Q: What is the starting design, and what is it up against?

A: It is a nanobody of 118 residues, and its target is a DUF1553 domain-containing protein, possibly just one domain of it.

Target: MTAASATRGSNELLFSEILTKVNNAKDKAKKIAVLKQYDHPSLRMIIKGSFDPSIEWDLPEGTPPYMANEAPAGTEHTILKNDAKRLWHFIKGADKNTTKTQKETLFIQMLEGLHQDEAQLILDAKNKKLHRVYKGLSESVVKEAFGWNDLFVKVEQK

Starting nanobody: QVQLQESGGGLVQAGGSLRLSCAGSGRMSTVIDMAWFRQAPGKEREFVSSINLFNGRTVYRDSVKGRFTIARDNAANAVYLQMNSLKPEDTAVYYCAAEDLKPFKLYWGQGTQVTVSS

Co-folded model of the target and the binder:
Amino acid sequence: MTAASATRGSNELLFSEILTKVNNAKDKAKKIAVLKQYDHPSLRMIIKGSFDPSIEWDLPEGTPPYMANEAPAGTEHTILKNDAKRLWHFIKGADKNTTKTQKETLFIQMLEGLHQDEAQLILDAKNKKLHRVYKGLSESVVKEAFGWNDLFVKVEQK
Amino acid sequence: QVQLQESGGGLVQAGGSLRLSCAGSGRMSTVIDMAWFRQAPGKEREFVSSINLFNGRTVYRDSVKGRFTIARDNAANAVYLQMNSLKPEDTAVYYCAAEDLKPFKLYWGQGTQVTVSS
Repeated sequence: MTAASATRGSNELLFSEILTKVNNAKDKAKKIAVLKQYDHPSLRMIIKGSFDPSIEWDLPEGTPPYMANEAPAGTEHTILKNDAKRLWHFIKGADKNTTKTQKETLFIQMLEGLHQDEAQLILDAKNKKLHRVYKGLSESVVKEAFGWNDLFVKVEQK
Repeated sequence: QVQLQESGGGLVQAGGSLRLSCAGSGRMSTVIDMAWFRQAPGKEREFVSSINLFNGRTVYRDSVKGRFTIARDNAANAVYLQMNSLKPEDTAVYYCAAEDLKPFKLYWGQGTQVTVSS
């Protein structure tokens, strides 16, 4: 793609802004309400990738060297909501046609395009540490909001 | 995009065994998990067992651990549930589910009835 970055629409929150609202919400019921209000498959995938121990990321542990994009939110950055469509490349076992070195390069390119707060969000998810950054984002909150059982598997509601 | 078909259900006496099968079709290369759920009359659907198709890790509901074994055949895009030492409380419709990464979505089969008589 030759274009720089996609501009998000007005009133659309970045995933980092959504999780900040969850963290800042007054109590558990309100945290759950925020997650339900902003529910999206890409957000669920990222949160599951952080909490579910059966999901392994095919990337080195820690933080790769990348140049953070300091552009203000809603300006010259890509959006994790859209970029998350490519996260499957980085789940161990999912993309057998891309080398480990190529995956690392693609991941760094994604981080460098994202708003710096969104880049940090996906790094924390990959490193299994979202609950440390967004302390209100507990296992019980995410399970109840998304209808997940104790094994982070969707339970169908009647 | 992903379609699931269960088979192998039926009527069996307590203490008996059954083997359920779930065949997946469509694009299965990015399906990370396949799982079995069950639903007894008047109860909510509950998780039974799952297997990660990429690394083979398995998870079991505590009440079936040691009696049920989930296995995969990635070449056939299928998973199996070997159910031993069956009890009347295992009576339910058993559903196969698959979790795809592209897009992130959960697919369901239509279910197969398992009835365990005392």

Numbering runs sequentially along each chain, with no antibody scheme. Every structure and outcome here is computed, not measured.

Q: How does the binder sit?

A: In CDR3, E99 forms a salt bridge with target K48, L101 and F104 lie against the helix bearing target M45, and K102 meets target W88. In CDR1, T30 also touches W88, I32 rests on target I55, and D33 sits near the like-charged target D52. In CDR2, N52 hydrogen-bonds to the backbone of target S54, and F54 covers target G93 and A94. Framework residues, including F47, meet the target's C-terminal stretch.

Q: If the binder carried S29M, I32E, R57N and L101I, would its binding get stronger?

A: No, it is predicted to weaken greatly. Originally, I32 touches target I55 and L101 touches target M45 and I91, while S29 and R57 only graze the surface. The mutant has no reliable placement, so its contacts are unknown and no single mutation can be blamed. The starting design remains the running best.

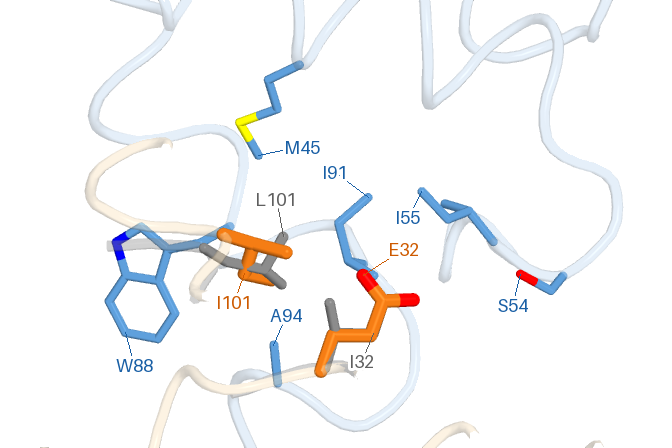
L101I and I32E laid onto the earlier pose near target M45, I55 and I91, with old side chains gray, new ones orange and target residues blue. Dashes in these pictures mark polar contacts in a single prediction; the text follows the consensus of the predictions, so the two can differ.

Q: Will the target be bound less tightly after L53V?

A: No, more tightly, by prediction. Neither leucine nor valine at this CDR2 position makes lasting contact with the target, so the contacts don't explain the gain. The shorter, branched valine may help settle the loop between binder N52 and F54. L53V joins the running best.

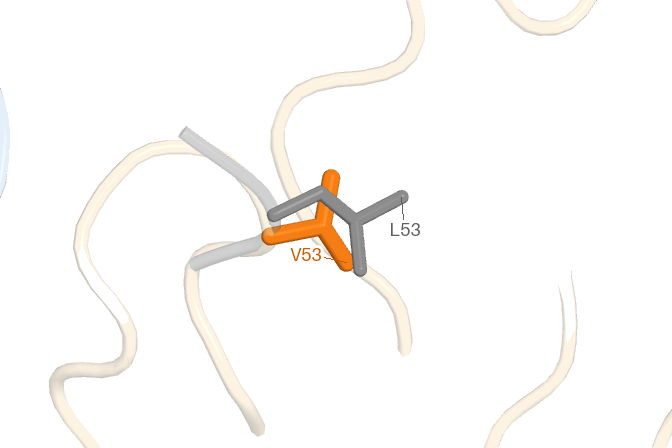
L53V, with no target residue close enough to be drawn.

Q: Any binding penalty from A98Y?

A: Yes, a predicted penalty. Neither side chain at the base of CDR3 engages the target, but CDR2 suffers: binder N55 loses its hydrogen bond to the target S54 backbone, and binder R57 loses its contact with S54 and its salt bridge with target E56. The bulky ring may disturb the loops indirectly. A98 stays.

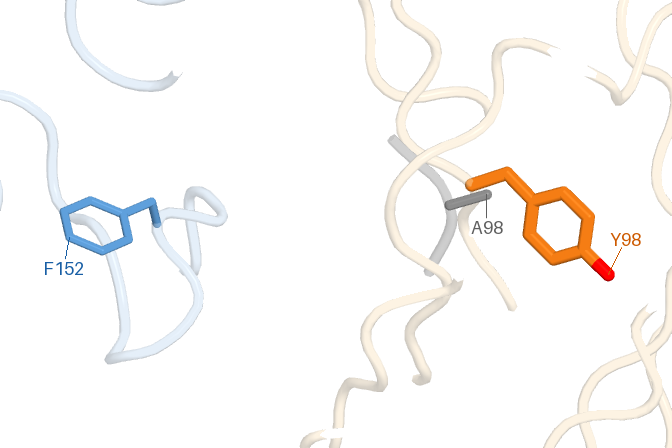
A98Y beside target F152.

Q: What's the likely effect of E99F?

A: Likely a large loss in binding. Phenylalanine still lies against target K48 but cannot form glutamate's salt bridge, and binder L101 comes away from target M45. In these surroundings, the ring apparently doesn't make up for the lost charge pair. The mutation is dropped.

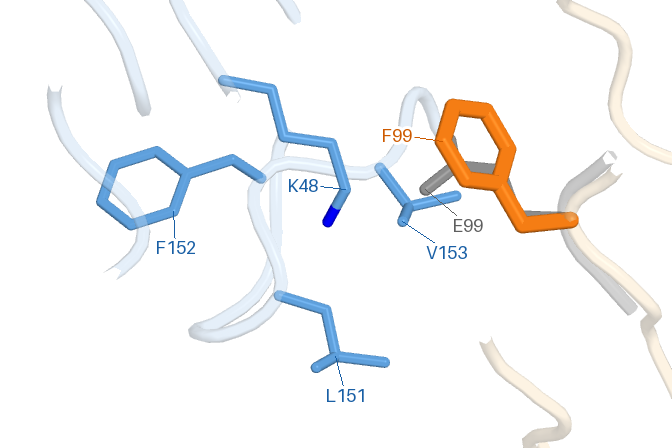
E99F with target K48, L151, F152 and V153.

Q: Does M34F strengthen the binder's hold?

A: No, modelled binding gets much weaker. This CDR1 position has no lasting target contact either way, yet the binder shifts. Its I32, D33 and F47 pick up target K48, V153 and V155, respectively, while the N52 hydrogen bond, the R57 salt bridge and E99's packing against K48 disappear. Position 34 usually faces a nanobody's core, where a rigid ring could displace the loops. M34 is kept.

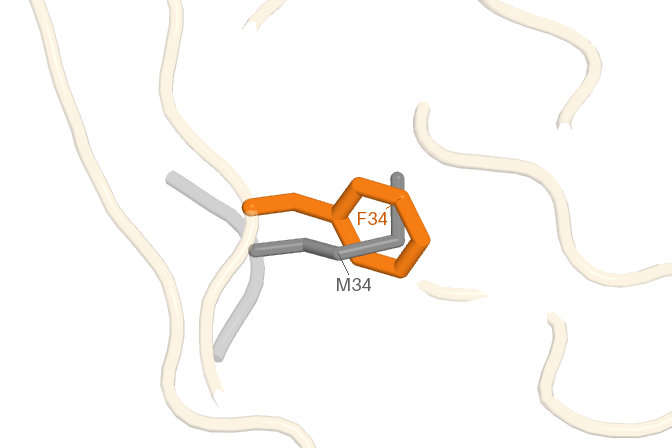
M34F, with no target residue near enough to appear.

Q: Does the N52G mutant retain, exceed or fall short of the running best's binding?

A: It falls far short in the prediction. Glycine has no side chain to replace asparagine's hydrogen bond to the target S54 backbone, and binder R57 also loses target S54 and E56. This suggests that N52 helps hold CDR2 against that target loop, and it stays.

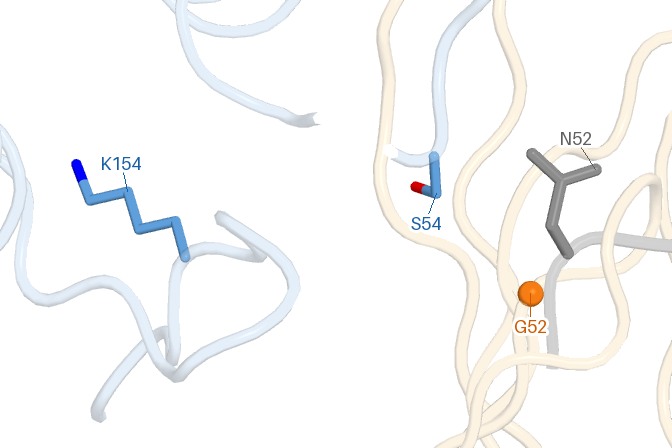
N52G with target S54 and K154.

Q: Would F54Y make binding stronger?

A: No, predicted binding stays about the same. Tyrosine covers target G93 and A94 as phenylalanine does, although binder R57's salt bridge with target E56 goes. Such small residues leave backbone exposed, which plausibly suits either flat ring. The running best keeps F54.

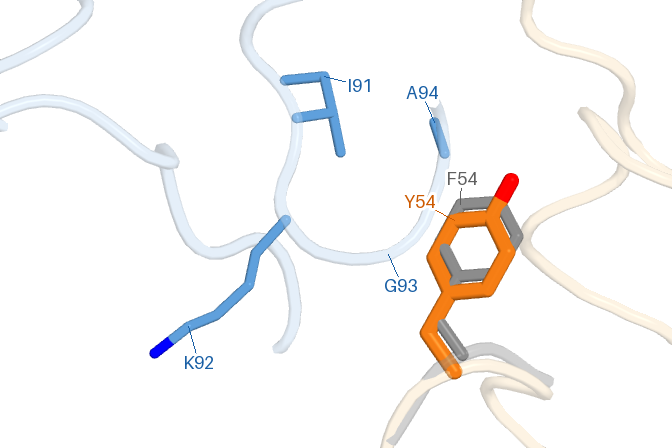
F54Y beside target I91, K92, G93 and A94.

Q: Will the target be held less tightly after I32L, M34Y, R57K and F104L?

A: Yes, less tightly, as modelled. L32 still touches target I55, and position 34 still has no lasting contact. K57 only brushes target P53 and S54, without arginine's salt bridge to E56. L104 keeps target R44, M45 and K48 but misses P41. Binder D33 also loses a salt bridge with K48, along with its unfavorable closeness to target D52. The cost can't be divided among these mutations, and none is kept.

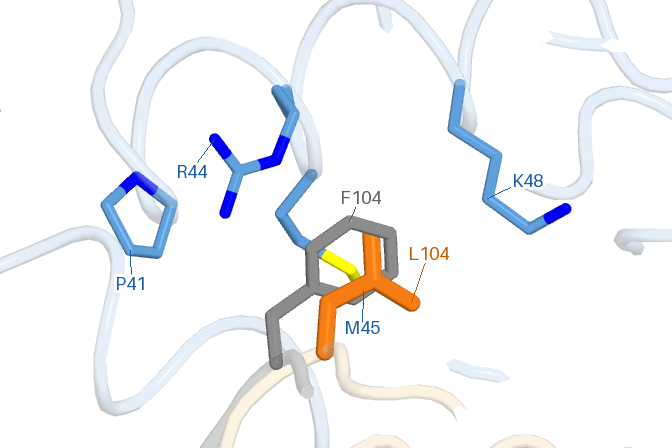
F104L against target P41, R44, M45 and K48.

Q: Is there a binding penalty from A97I?

A: None is predicted, and no bonus either. Alanine makes no lasting contact from the base of CDR3, and isoleucine just reaches target V153, probably burying too little surface to matter. A97 stays.

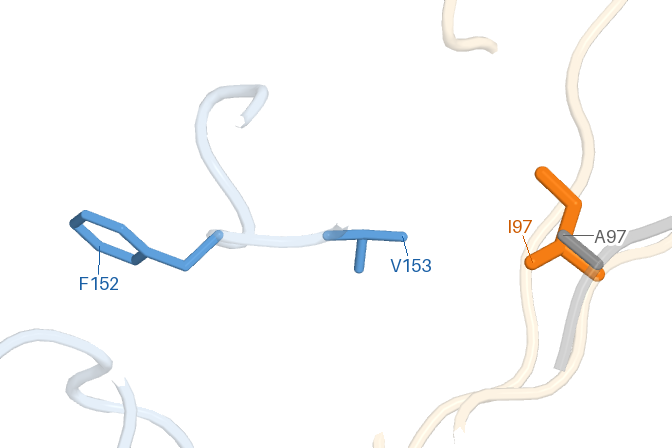
A97I near target F152 and V153.

Q: What is I32Q likely to do?

A: Likely a gain in binding. Glutamine rests on target I55 just as isoleucine does, so the contacts offer no clear explanation. A neutral, polar tip may suit a spot that also has target K48 nearby. The running best now carries L53V and I32Q.

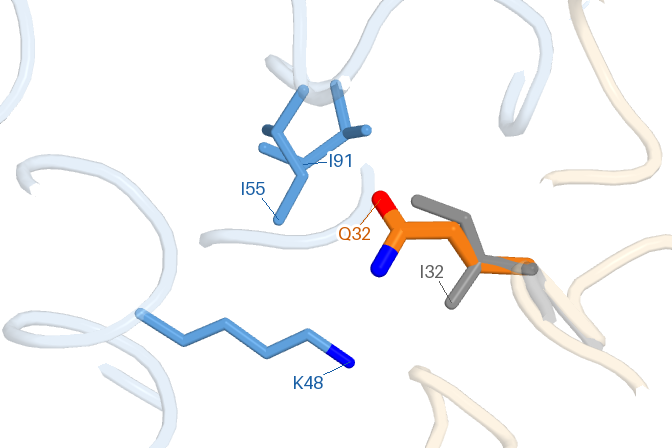
I32Q with target K48, I55 and I91.

Q: On that background, does E99F strengthen the hold?

A: No, binding is predicted to get much weaker. The mutation removes the salt bridge with target K48, and no dependable pose emerges. As a lone change, it again seems to give up more than it supplies, so E99 stays.

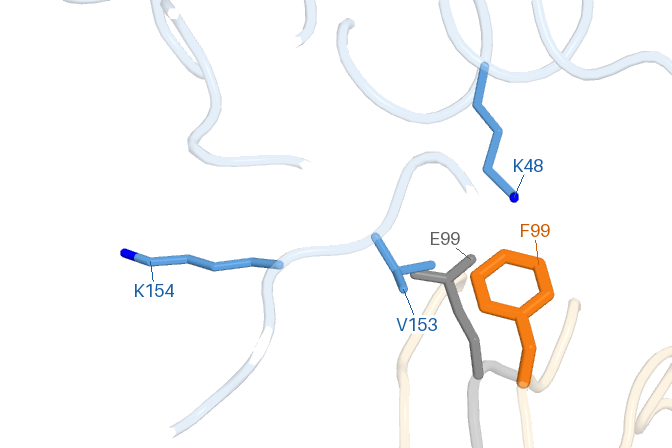
E99F near target K48, V153 and K154.

Q: Does F54L retain, exceed or fall short of the running best's binding?

A: It falls well short, a large computed loss. Phenylalanine here spans target I91, G93 and A94, whereas leucine misses I91. Binder N52 also loses a hydrogen bond to target S54, and binder F47 leaves target N149. Since tyrosine is tolerated, this loop appears to prefer a broad aromatic face. F54 stays.

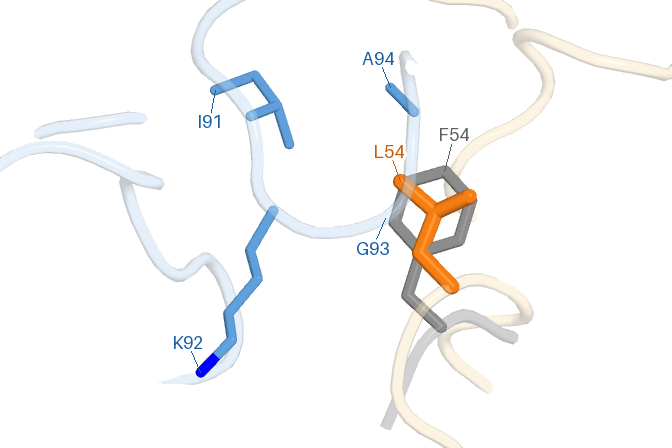
F54L beside target I91, K92, G93 and A94.

Q: If the binder carried K102I, would it bind more strongly?

A: No, it is expected to bind far more weakly. Lysine's long chain lies against target W88, and with isoleucine the binder has no convincing placement. The shorter, branched side chain may fit poorly with CDR3 as it stands, but there are no new contacts to judge by. The mutation is not kept.

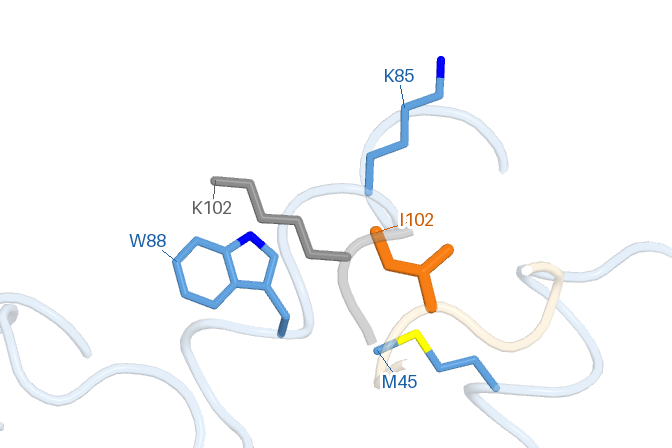
K102I laid onto the earlier pose, with target M45, K85 and W88.

Q: Will binding be looser after N52S, L101I, F104Y and L106F?

A: Yes, much looser, by prediction. All of these alter contact residues: N52 hydrogen-bonds to target S54, L101 and F104 cover the target's M45 region, and L106 meets target V153 and K154. The mutant's pose is too uncertain to show which change matters, and the running best is unchanged.

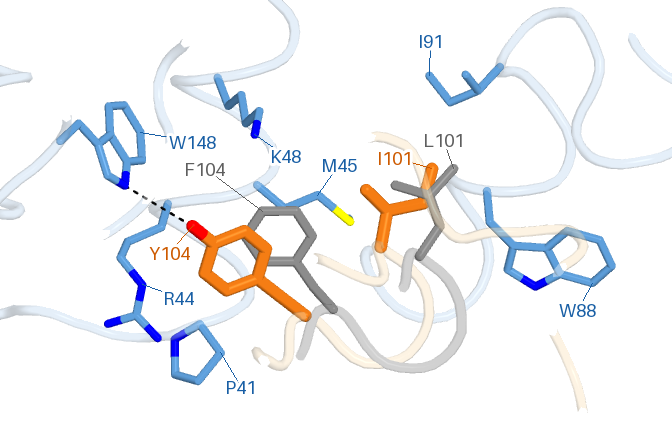
F104Y and L101I, with target residues including P41, M45, K48 and I91.

Q: Any penalty from S29N, D33G, L101V and F104Y?

A: Yes, a large predicted penalty. S29 only skims target G93 and A94, but glycine removes D33's salt bridge with target K48, valine shortens the side chain on target M45 and I91, and tyrosine adds a hydroxyl to the ring against that M45 helix. Any of these might contribute, and with no trustworthy pose the cause stays open. All are dropped.

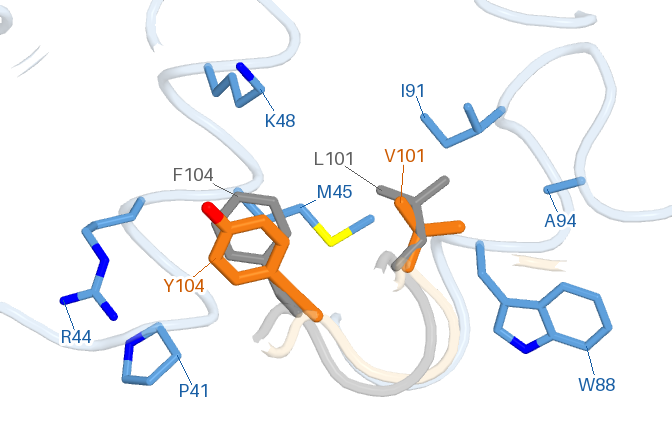
F104Y and L101V, with target residues including R44, M45, W88 and I91.

Q: What's the likely effect of P103Y?

A: Likely a large loss in binding. Proline has no lasting target contact, and tyrosine only grazes target P41. Binder F104 gains target W148, but binder Q32 leaves target I55 and F47 leaves target N149. Removing proline's backbone restraint may reshape CDR3 in a way its present neighbors can't accommodate. P103 stays.

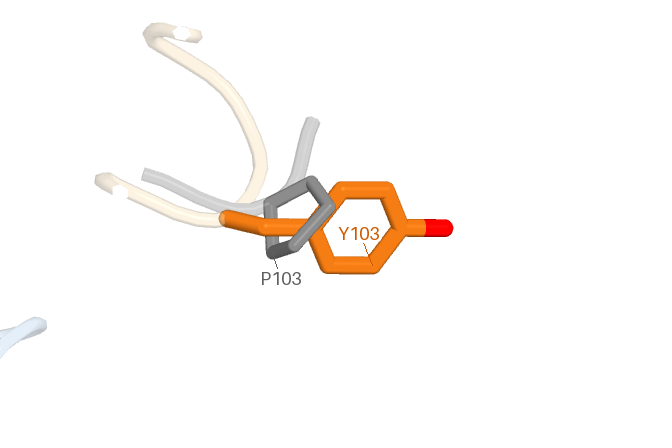
P103Y, with no target residue within drawing range.

Q: Does F104V strengthen the binder's grip?

A: No, modelled binding gets much weaker. The ring spans target P41, R44, M45 and K48, while valine reaches only M45. Binder N52 also loses a hydrogen bond to target S54, and binder V59 leaves target L151. Valine is probably too small to cover this helix face, so F104 stays.

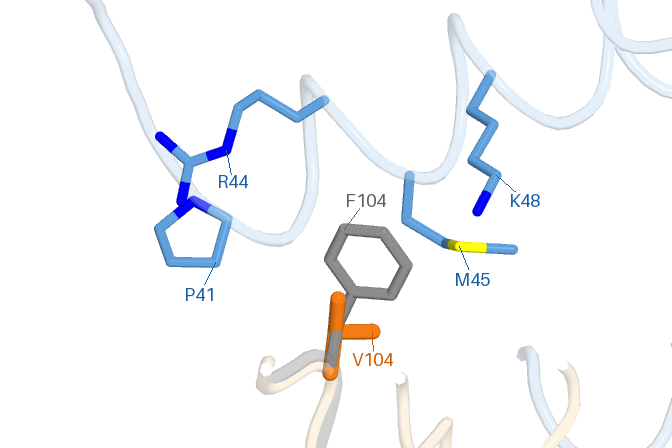
F104V against target P41, R44, M45 and K48.

Q: Does a mutant with D33L, E99F, K102I and P103Y retain, exceed or fall short of the running best's binding?

A: It exceeds it in the prediction, and all four are kept. D33 and E99 give up their salt bridges with target K48. Instead, L33 meets target L151, and F99 lies against K48 and V153. I102 touches target M45 and K85 as well as W88, while Y103 merely brushes target P41 and K85.

The binder shifts, letting its Q32 hydrogen-bond to K48 and its L101 reach K48 and target I55. Binder F47 loses target N149, N52 loses one hydrogen bond to target S54 while keeping the one to its backbone, and R57 no longer rests on S54.

E99F, K102I and P103Y are each strongly unfavorable alone in the models, and D33L has no solo mutant, so none earns individual credit. Together they seem to permit a different, more hydrophobic fit around K48.

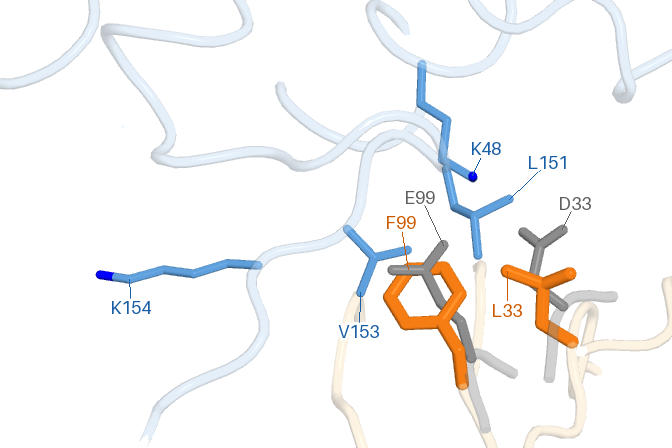
E99F and D33L with target K48, L151, V153 and K154.

Q: Which design is best overall?

A: That last mutant, carrying I32Q, D33L, L53V, E99F, K102I and P103Y. It has a confidently modelled interface and is predicted to bind far better than the starting design.

Final nanobody: QVQLQESGGGLVQAGGSLRLSCAGSGRMSTVQLMAWFRQAPGKEREFVSSINVFNGRTVYRDSVKGRFTIARDNAANAVYLQMNSLKPEDTAVYYCAAFDLIYFKLYWGQGTQVTVSS

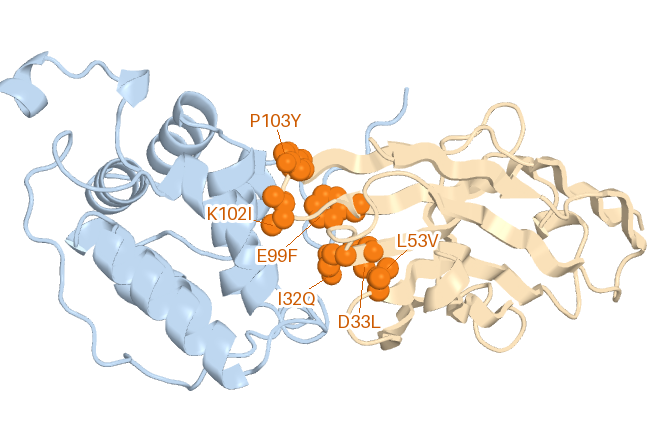
The whole final complex, with the target pale blue, the binder pale orange and side chains that differ from the start as orange spheres.

Q: What does this target want from a binder?

A: The predictions favor hydrophobic cover for its helices, with a large ring at binder position 104 over target P41, R44, M45 and K48, flanked by L101 and I102. Around K48, they favor the combination of L33, F99, I102 and Y103, with neutral, polar Q32 supplying a hydrogen bond. Binder L33, F37, F47, F99, L106 and W108 provide nonpolar partners for target L151, V153 and V155.

In CDR2, they favor asparagine at 52 to bond with the target S54 backbone, valine at 53, and an aromatic ring at 54 over target G93 and A94. Binder N55 and R57 add polar contacts with target S54 and E56.

They disfavor stripping the side chain from binder position 52, shrinking 54 or 104, and putting bulky rings at 34 or 98. They also warn against making E99F, K102I or P103Y separately, since these are favored only as part of the group with D33L.